Researcher: A loop phenylalanine, ringed by binder side chains, stands out at this site on an archaeal ribosomal-protein-alanine N-acetyltransferase.

The target sequence is: MNESMKAMMVSTSKGIVIKIRNFEMPDIRRVMEIEEESFLDGDAGLYLELYEEWPEGFLVAEKDNEILGFIVLVLTPEGEGRVFALAVDSGYRGRGIGRALLKTAFNVLRKRKIGYVHLEVRVSNQIARRLYRSVGFMETGFIPFYYKNGEGAIVMRKVL

The starting minibinder is: MEFDERYVDHYAYAYLRAEEQGDENNPAVRDALRFYEDFKRNSGLSEEEVAEYAAYYERFPPRN

Predicted complex (target, then binder):
Amino acid sequence: MNESMKAMMVSTSKGIVIKIRNFEMPDIRRVMEIEEESFLDGDAGLYLELYEEWPEGFLVAEKDNEILGFIVLVLTPEGEGRVFALAVDSGYRGRGIGRALLKTAFNVLRKRKIGYVHLEVRVSNQIARRLYRSVGFMETGFIPFYYKNGEGAIVMRKVL
Amino acid sequence: MEFDERYVDHYAYAYLRAEEQGDENNPAVRDALRFYEDFKRNSGLSEEEVAEYAAYYERFPPRN
């Protein structure tokens, strides 16, 4: 069904009003700018493949027609949700956009009757870990040497 | 550290990453290889089974 056309106006905890909607192909350039600012070794082709496989799992946040952040969900073979990527433009961090993206993503998963979601996060990324805890993720595991630089990952999981 | 069966796929992925780098002058790689060699030995997994378990996370590598 065409659920990708639903858009939600969200007031963040810091008083910014943003629009959260599904990714659309024209967004890719701006999404990749945010991705490259946030991560290393971005792969636009993978993001487009993920969009084609499950467009409802790819959400963007925008304000005044500018993309400020995005979240991408994937499914595990066992049918659990996974937050593959979450990133916010560095000039707009700390304003509740990541939290709003996460909460919207949980609703997408709940509509699909998916009961669990997990993610991996660098041990050193205390800001992200605090954000994830604040929306109900619990730290459930540790994976040594998970990232390219040799850093371990904390696995976090949430019941939906 | 005890191995948690829920994370067999993650362990397999991380093992292949550590193995690819080897243990040159990086102590973290050496510690990871020692940990993951214990994982593989204790689980009884073949190299082919490790590759199968790692496949999902190799396709969707971490972005944080």

Modeller: All the structures and shifts in binding are computed, not measured. Each variant changes the parent sequence, meaning the best binder so far.

Researcher: What happens with phenylalanine in place of Tyr13 and leucine in place of Asn64?

Modeller: Predicted binding is essentially unchanged, so the parent sequence stays. Either ring at 13, in helix 1, meets target Tyr146. At the binder's tip, leucine trades target Phe39 and Arg122 for Val83, Ala85, Leu86 and Leu119, and its backbone hydrogen-bonds to target Tyr147.

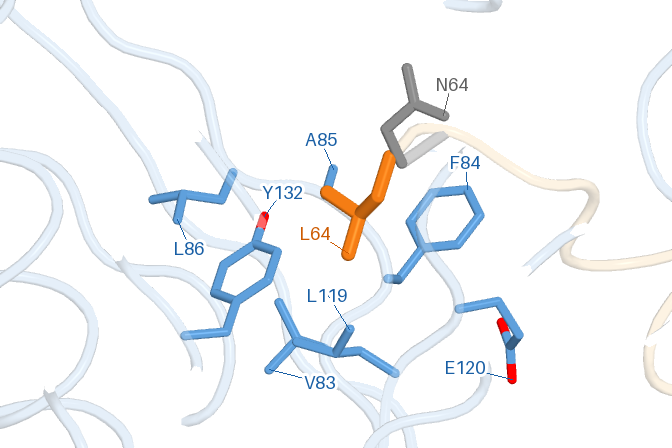
Leucine (orange) in place of Asn64 (gray), with target Val83, Ala85, Leu86 and Leu119 (blue). In every panel, a dashed line is a polar contact in that particular model; only those that persist from model to model count as bonds in the text.

Researcher: And threonine in place of Tyr7, with leucine in place of Arg63?

Modeller: The modelled interaction gets weaker. Tyr7, in the opening loop, hydrogen-bonds to target Thr140 and covers Gly141, Ile143 and Val155; threonine reaches only Ile143. In the tail, leucine keeps nonpolar contacts but loses the salt bridge to target Glu35. Either loss could matter.

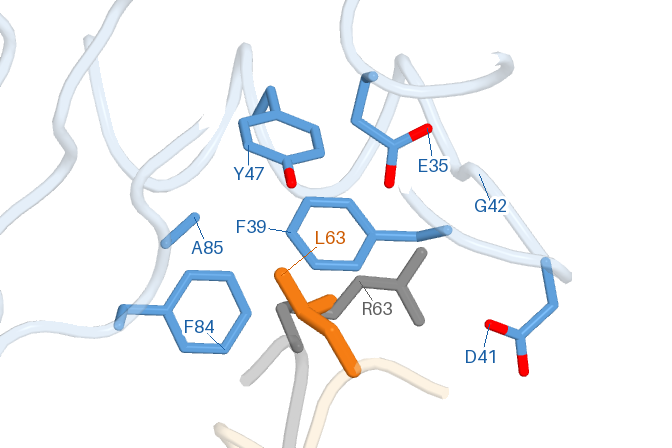
Leucine in place of Arg63, with target Glu35, Phe39 and Phe84.

Researcher: What about phenylalanine in place of Tyr7 and glutamate in place of Tyr11?

Modeller: That is a predicted loss. Lacking the hydroxyl, Phe7 makes no hydrogen bonds to target Thr140, while Glu11 in helix 1 only grazes target Ile143, a greasy surface probably better suited to the old ring.

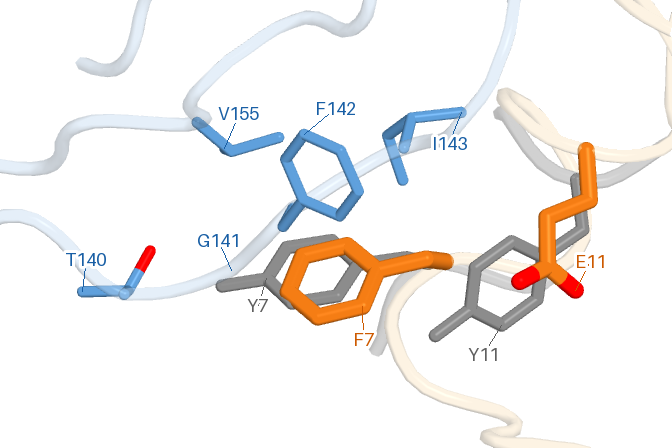
Phenylalanine in place of Tyr7 and glutamate in place of Tyr11, with target Thr140 and Ile143.

Researcher: Tryptophan in place of Phe35, and tyrosine in place of Arg63?

Modeller: Predicted binding is reduced. Either ring at 35, in helix 2, rests against target Pro144. Tyr63 still meets target Phe39 and Phe84 but gives up the Glu35 salt bridge and the Leu40 backbone bond, the likelier cost.

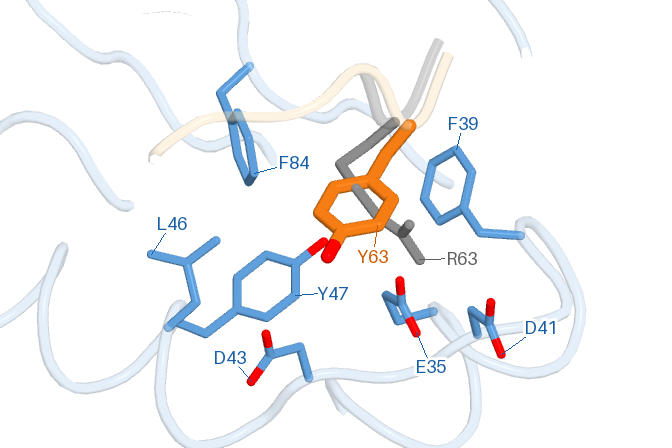
Tyrosine in place of Arg63, with target Glu35, Phe39 and Phe84.

Researcher: How about glutamine in place of Tyr13 and tyrosine in place of Asn64?

Modeller: The predicted loss is large. Gln13 lets go of target Tyr146, and Tyr64 exchanges target Arg122 for Leu40. Binder Tyr7 also loses some hold on target Thr140 and Gly141, so the damage may extend beyond the changed positions.

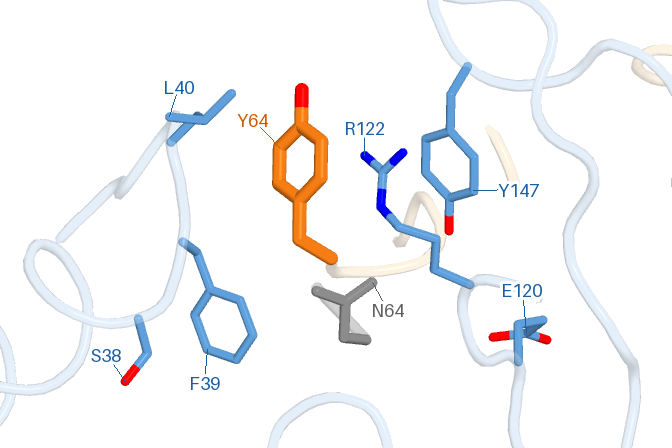
Tyrosine in place of Asn64, with target Phe39, Leu40 and Arg122.

Researcher: What follows from methionine in place of Arg59 and leucine in place of Pro61?

Modeller: The modelled interaction gets much weaker. Arg59, in helix 3, pairs with target Glu49 and Glu53, which uncharged methionine cannot do. Pro61 has little contact but may stiffen the tail. This variant cannot be placed reliably, so both explanations are tentative.

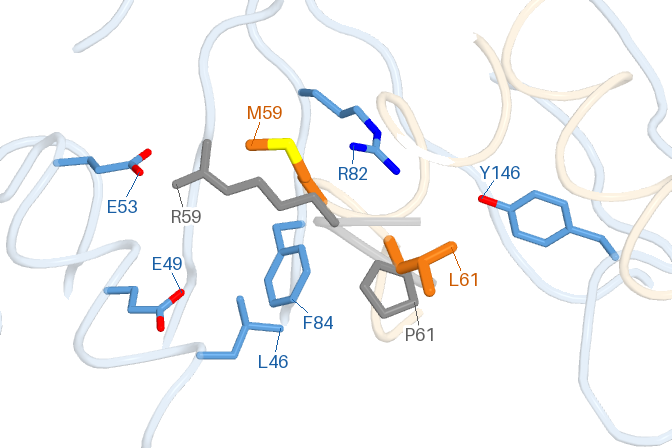
Methionine in place of Arg59 and leucine in place of Pro61, with target Leu46, Glu49 and Glu53.

Researcher: And tyrosine in place of Phe60, with leucine in place of Asn64?

Modeller: Predicted binding is improved, and this becomes the parent sequence. In the tail, Tyr60 stays against target Leu50, Val74 and Phe84 and adds a hydrogen bond to Glu53. Leu64 again finds the nonpolar patch around target Leu86. That leucine brings no net gain alongside Phe13, which points toward the new hydroxyl without isolating it.

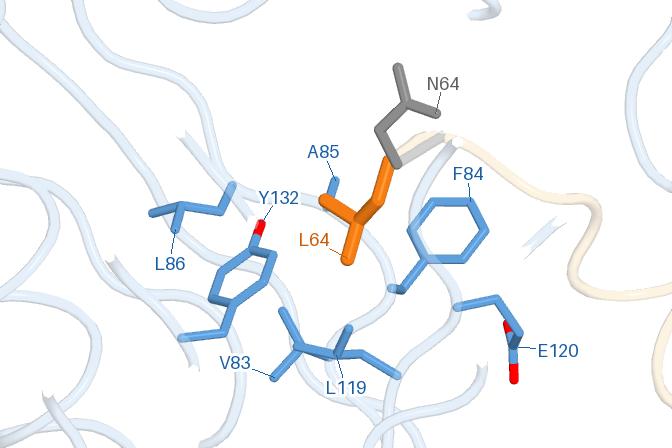
Leucine in place of Asn64, with target Val83, Ala85, Leu86 and Leu119.

Researcher: Phenylalanine in place of Pro61, and aspartate in place of Leu64?

Modeller: Predicted binding is sharply reduced. Phe61 reaches target Leu46, and Asp64 forms a salt bridge with target Arg122 but abandons the nonpolar patch. Those additions apparently cannot repay the loss of leucine's burial, proline's rigidity, or both.

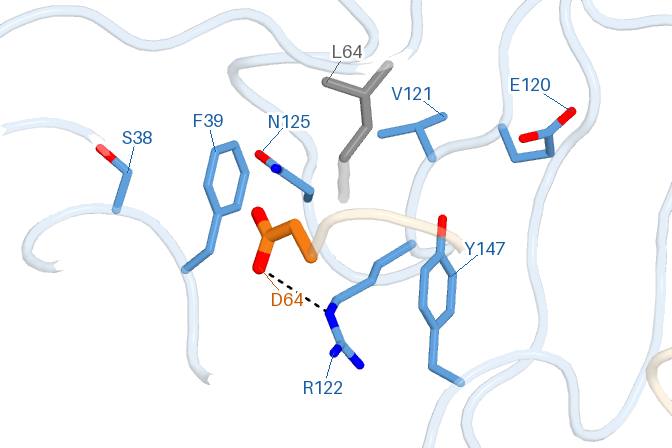
Aspartate in place of Leu64, with target Phe39, Glu120 and Arg122.

Researcher: What about valine in place of Tyr11 and tryptophan in place of Arg17?

Modeller: They bring a large predicted loss. Valine scarcely reaches target Ile143. Further along helix 1, tryptophan keeps target Lys148 but loses Tyr147 and the bond to the Tyr146 backbone. Together they may loosen this helix's seating.

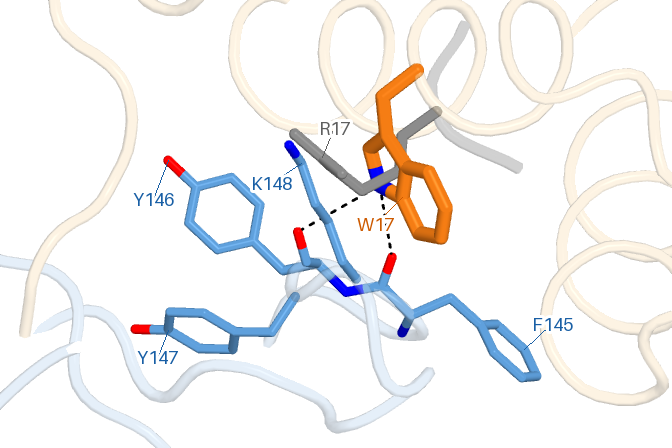
Tryptophan in place of Arg17, with target Tyr146, Tyr147 and Lys148.

Researcher: And tryptophan in place of Tyr7, with glutamate in place of Tyr36?

Modeller: The modelled interaction is far weaker. The bulkier Trp7 leaves target Thr140 for His118 and Arg157. In helix 2, Tyr36 lies against target Pro144 and hydrogen-bonds to its backbone, whereas glutamate finds no lasting partner.

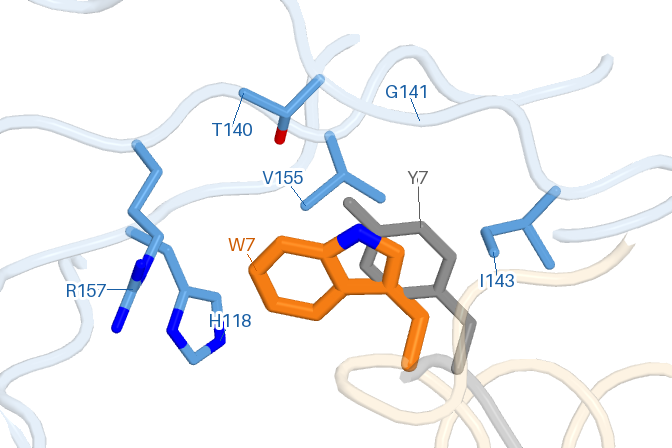
Tryptophan in place of Tyr7, with target His118, Thr140, Val155 and Arg157.

Researcher: How do tryptophan in place of Tyr13 and asparagine in place of Tyr60 fare?

Modeller: There is a predicted loss. Trp13 still meets target Tyr146. Asn60 retains only the backbone bond to target Arg82, so losing the ring's hydrophobic contacts and its bond to target Glu53 is a plausible cause.

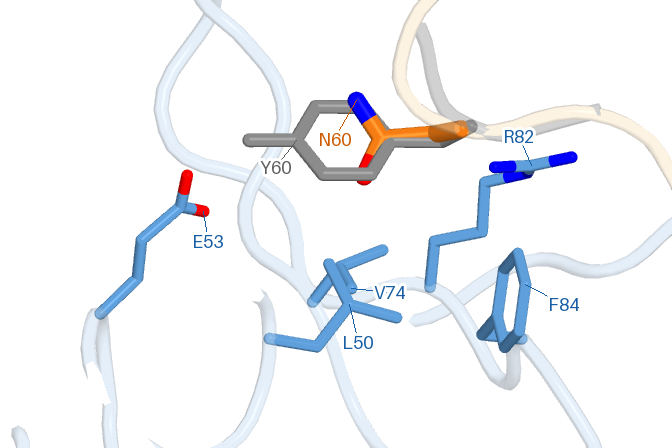
Asparagine in place of Tyr60, with target Leu50, Glu53, Val74 and Phe84.

Researcher: Threonine in place of His10, and leucine in place of Val29?

Modeller: Predicted binding is greatly reduced. His10, in helix 1, hydrogen-bonds to target Glu120; the shorter threonine does not, and binder Tyr7 loses part of its grip too. Either residue at 29, in helix 2, touches target Phe145, so suspicion falls on position 10.

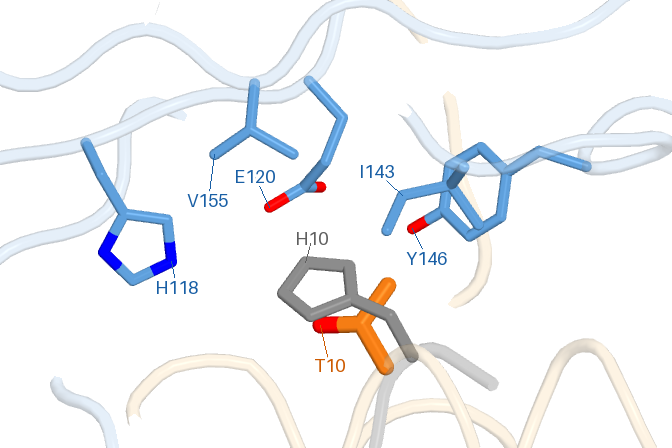
Threonine in place of His10, with target Glu120, Ile143 and Tyr146.

Researcher: What happens with serine in place of Tyr7 and threonine in place of Tyr36?

Modeller: The modelled interaction weakens greatly. Both keep a hydroxyl, yet the hydrogen bonds to target Thr140 and Pro144 vanish with most of the packing. A hydroxyl here seems to need the ring's reach.

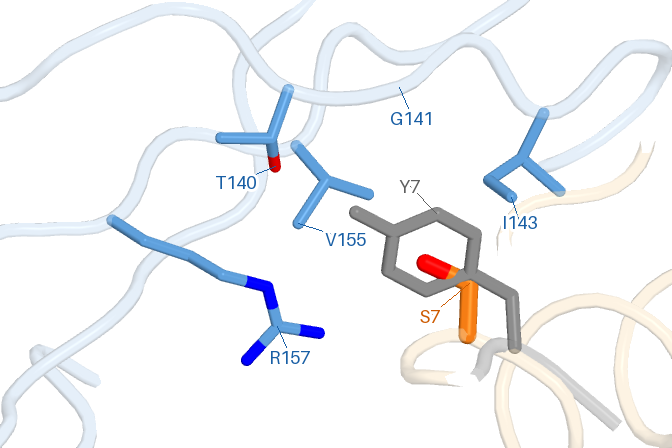
Serine in place of Tyr7, with target Thr140, Ile143 and Val155.

Researcher: And aspartate in place of Tyr56, with lysine in place of Arg59?

Modeller: A large predicted loss follows. Tyr56, in helix 3, bonds to the backbone of target Leu75 and lies across Thr76, Pro77 and Arg82; aspartate keeps only Pro77. Lys59 pairs with target Glu53 but not Glu49, perhaps because it lacks arginine's broad charged head.

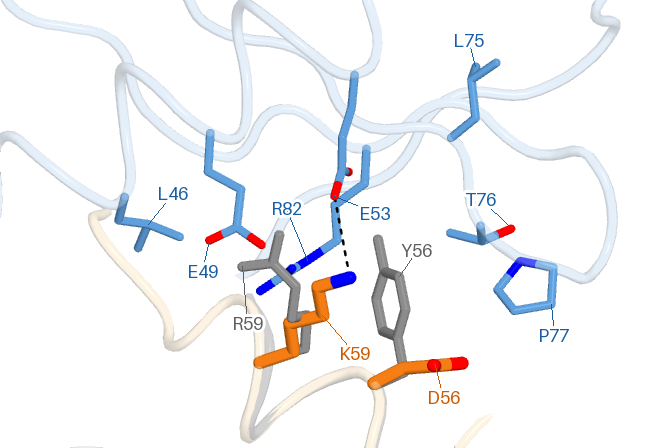
Aspartate in place of Tyr56 and lysine in place of Arg59, with target Glu49, Glu53, Leu75 and Pro77.

Researcher: What about threonine in place of Val29 and lysine in place of Arg63?

Modeller: The modelled interaction gets stronger, and both changes enter the parent sequence. Lys63 preserves the salt bridge to target Glu35 and bonds to the backbone of Asp41 instead of Leu40. Thr29 releases target Phe145, which now meets binder Asp31, Phe35 and Tyr36. Either rearrangement could supply the gain.

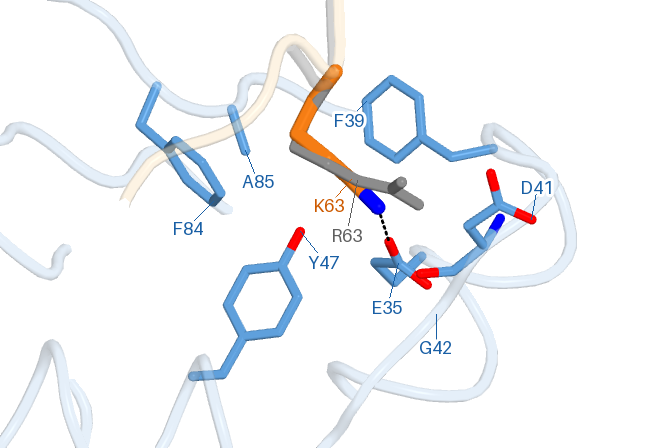
Lysine in place of Arg63, with target Glu35, Phe39 and Asp41.

Researcher: Tyrosine in place of Phe35, and serine in place of Arg59?

Modeller: Predicted binding is reduced. Tyr35 keeps the contacts with target Pro144 and Phe145. Ser59 forfeits the salt bridges to target Glu49 and Glu53, which probably explains the decline.

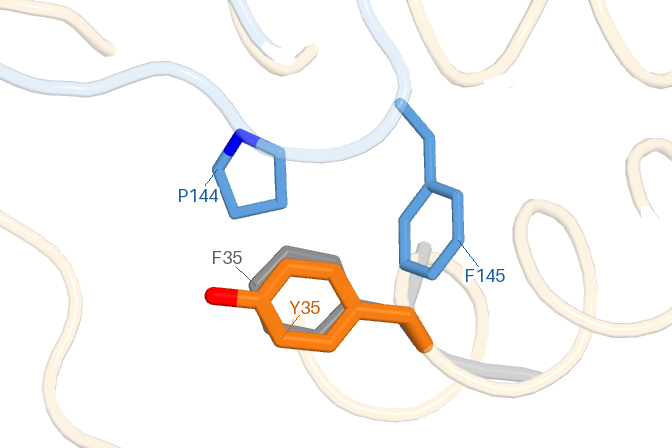
Tyrosine in place of Phe35, with target Pro144 and Phe145.

Researcher: How about phenylalanine in place of both Tyr57 and Tyr60?

Modeller: The predicted loss is large. Phe57, in helix 3, gains contact with target Glu120 and Tyr146 but loses the hydrogen bond to His118. Phe60 keeps its packing but loses the bond to target Glu53. At least one of these hydroxyls appears important.

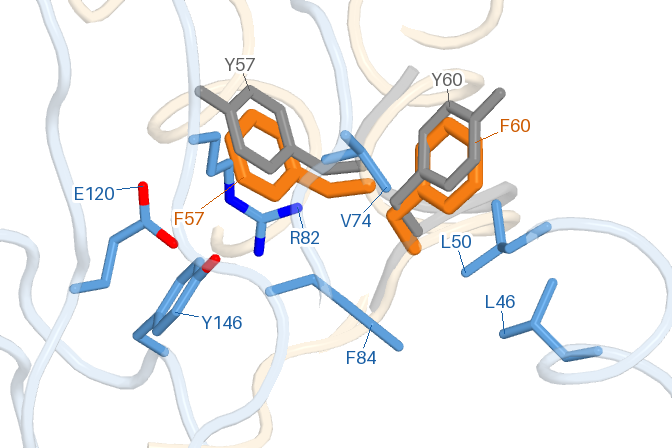
Phenylalanine in place of Tyr57 and Tyr60, with target Leu50, Arg82, Phe84 and Glu120.

Researcher: And leucine in place of Arg17, with isoleucine in place of Ala28?

Modeller: That gives a predicted gain, and both are kept. Arg17 has no stable partner in this parent sequence, whereas leucine settles against target Tyr147 and Lys148, and binder Gln21 gains a bond to that lysine's backbone. Position 28, in helix 2, only skims the target either way, so leucine seems the likelier contributor.

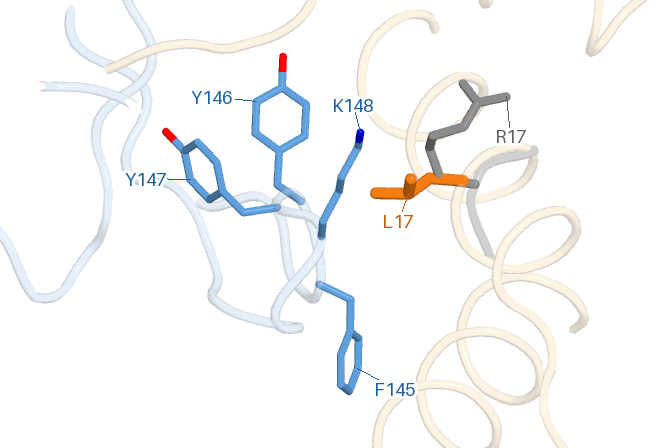
Leucine in place of Arg17, with target Tyr147 and Lys148.

Researcher: Which design comes out best overall?

Modeller: The one carrying Leu17, Ile28, Thr29, Tyr60, Lys63 and Leu64. Its predicted binding is far better than the starting binder's, and its interface is modelled with confidence.

Its sequence is: MEFDERYVDHYAYAYLLAEEQGDENNPITRDALRFYEDFKRNSGLSEEEVAEYAAYYERYPPKL

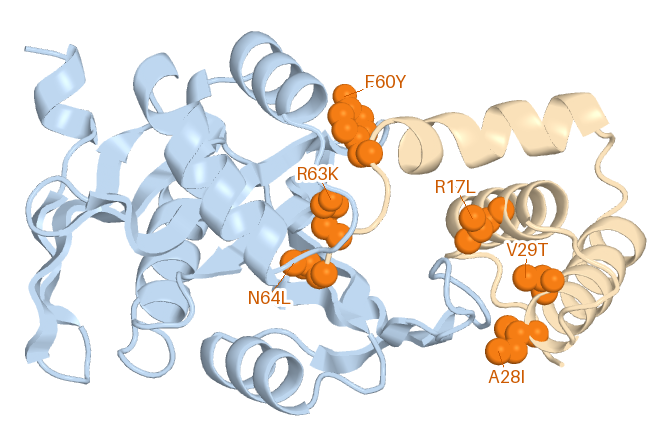
The final complex, with the target pale blue, the binder pale orange and the changed side chains as orange spheres.

Researcher: So what does this target want from a binder?

Modeller: The predictions favor rings that both pack and hydrogen-bond: Tyr7 with target Thr140, His10 with target Glu120, Tyr36 with target Pro144, Tyr56 with target Leu75, Tyr57 with target His118 and Tyr60 with target Glu53. They favor positive charges facing the target's glutamates, with arginine at binder position 59 and lysine or arginine at 63. Aromatics at binder positions 11, 13 and 35, leucines at 17 and 64, and proline at 61 complete the pattern. Because the changes come in pairs, these individual preferences are inferences. On that evidence, avoid shrinking the rings, stripping their bonding hydroxyls, neutralizing those charges or putting an acid at the binder's tip.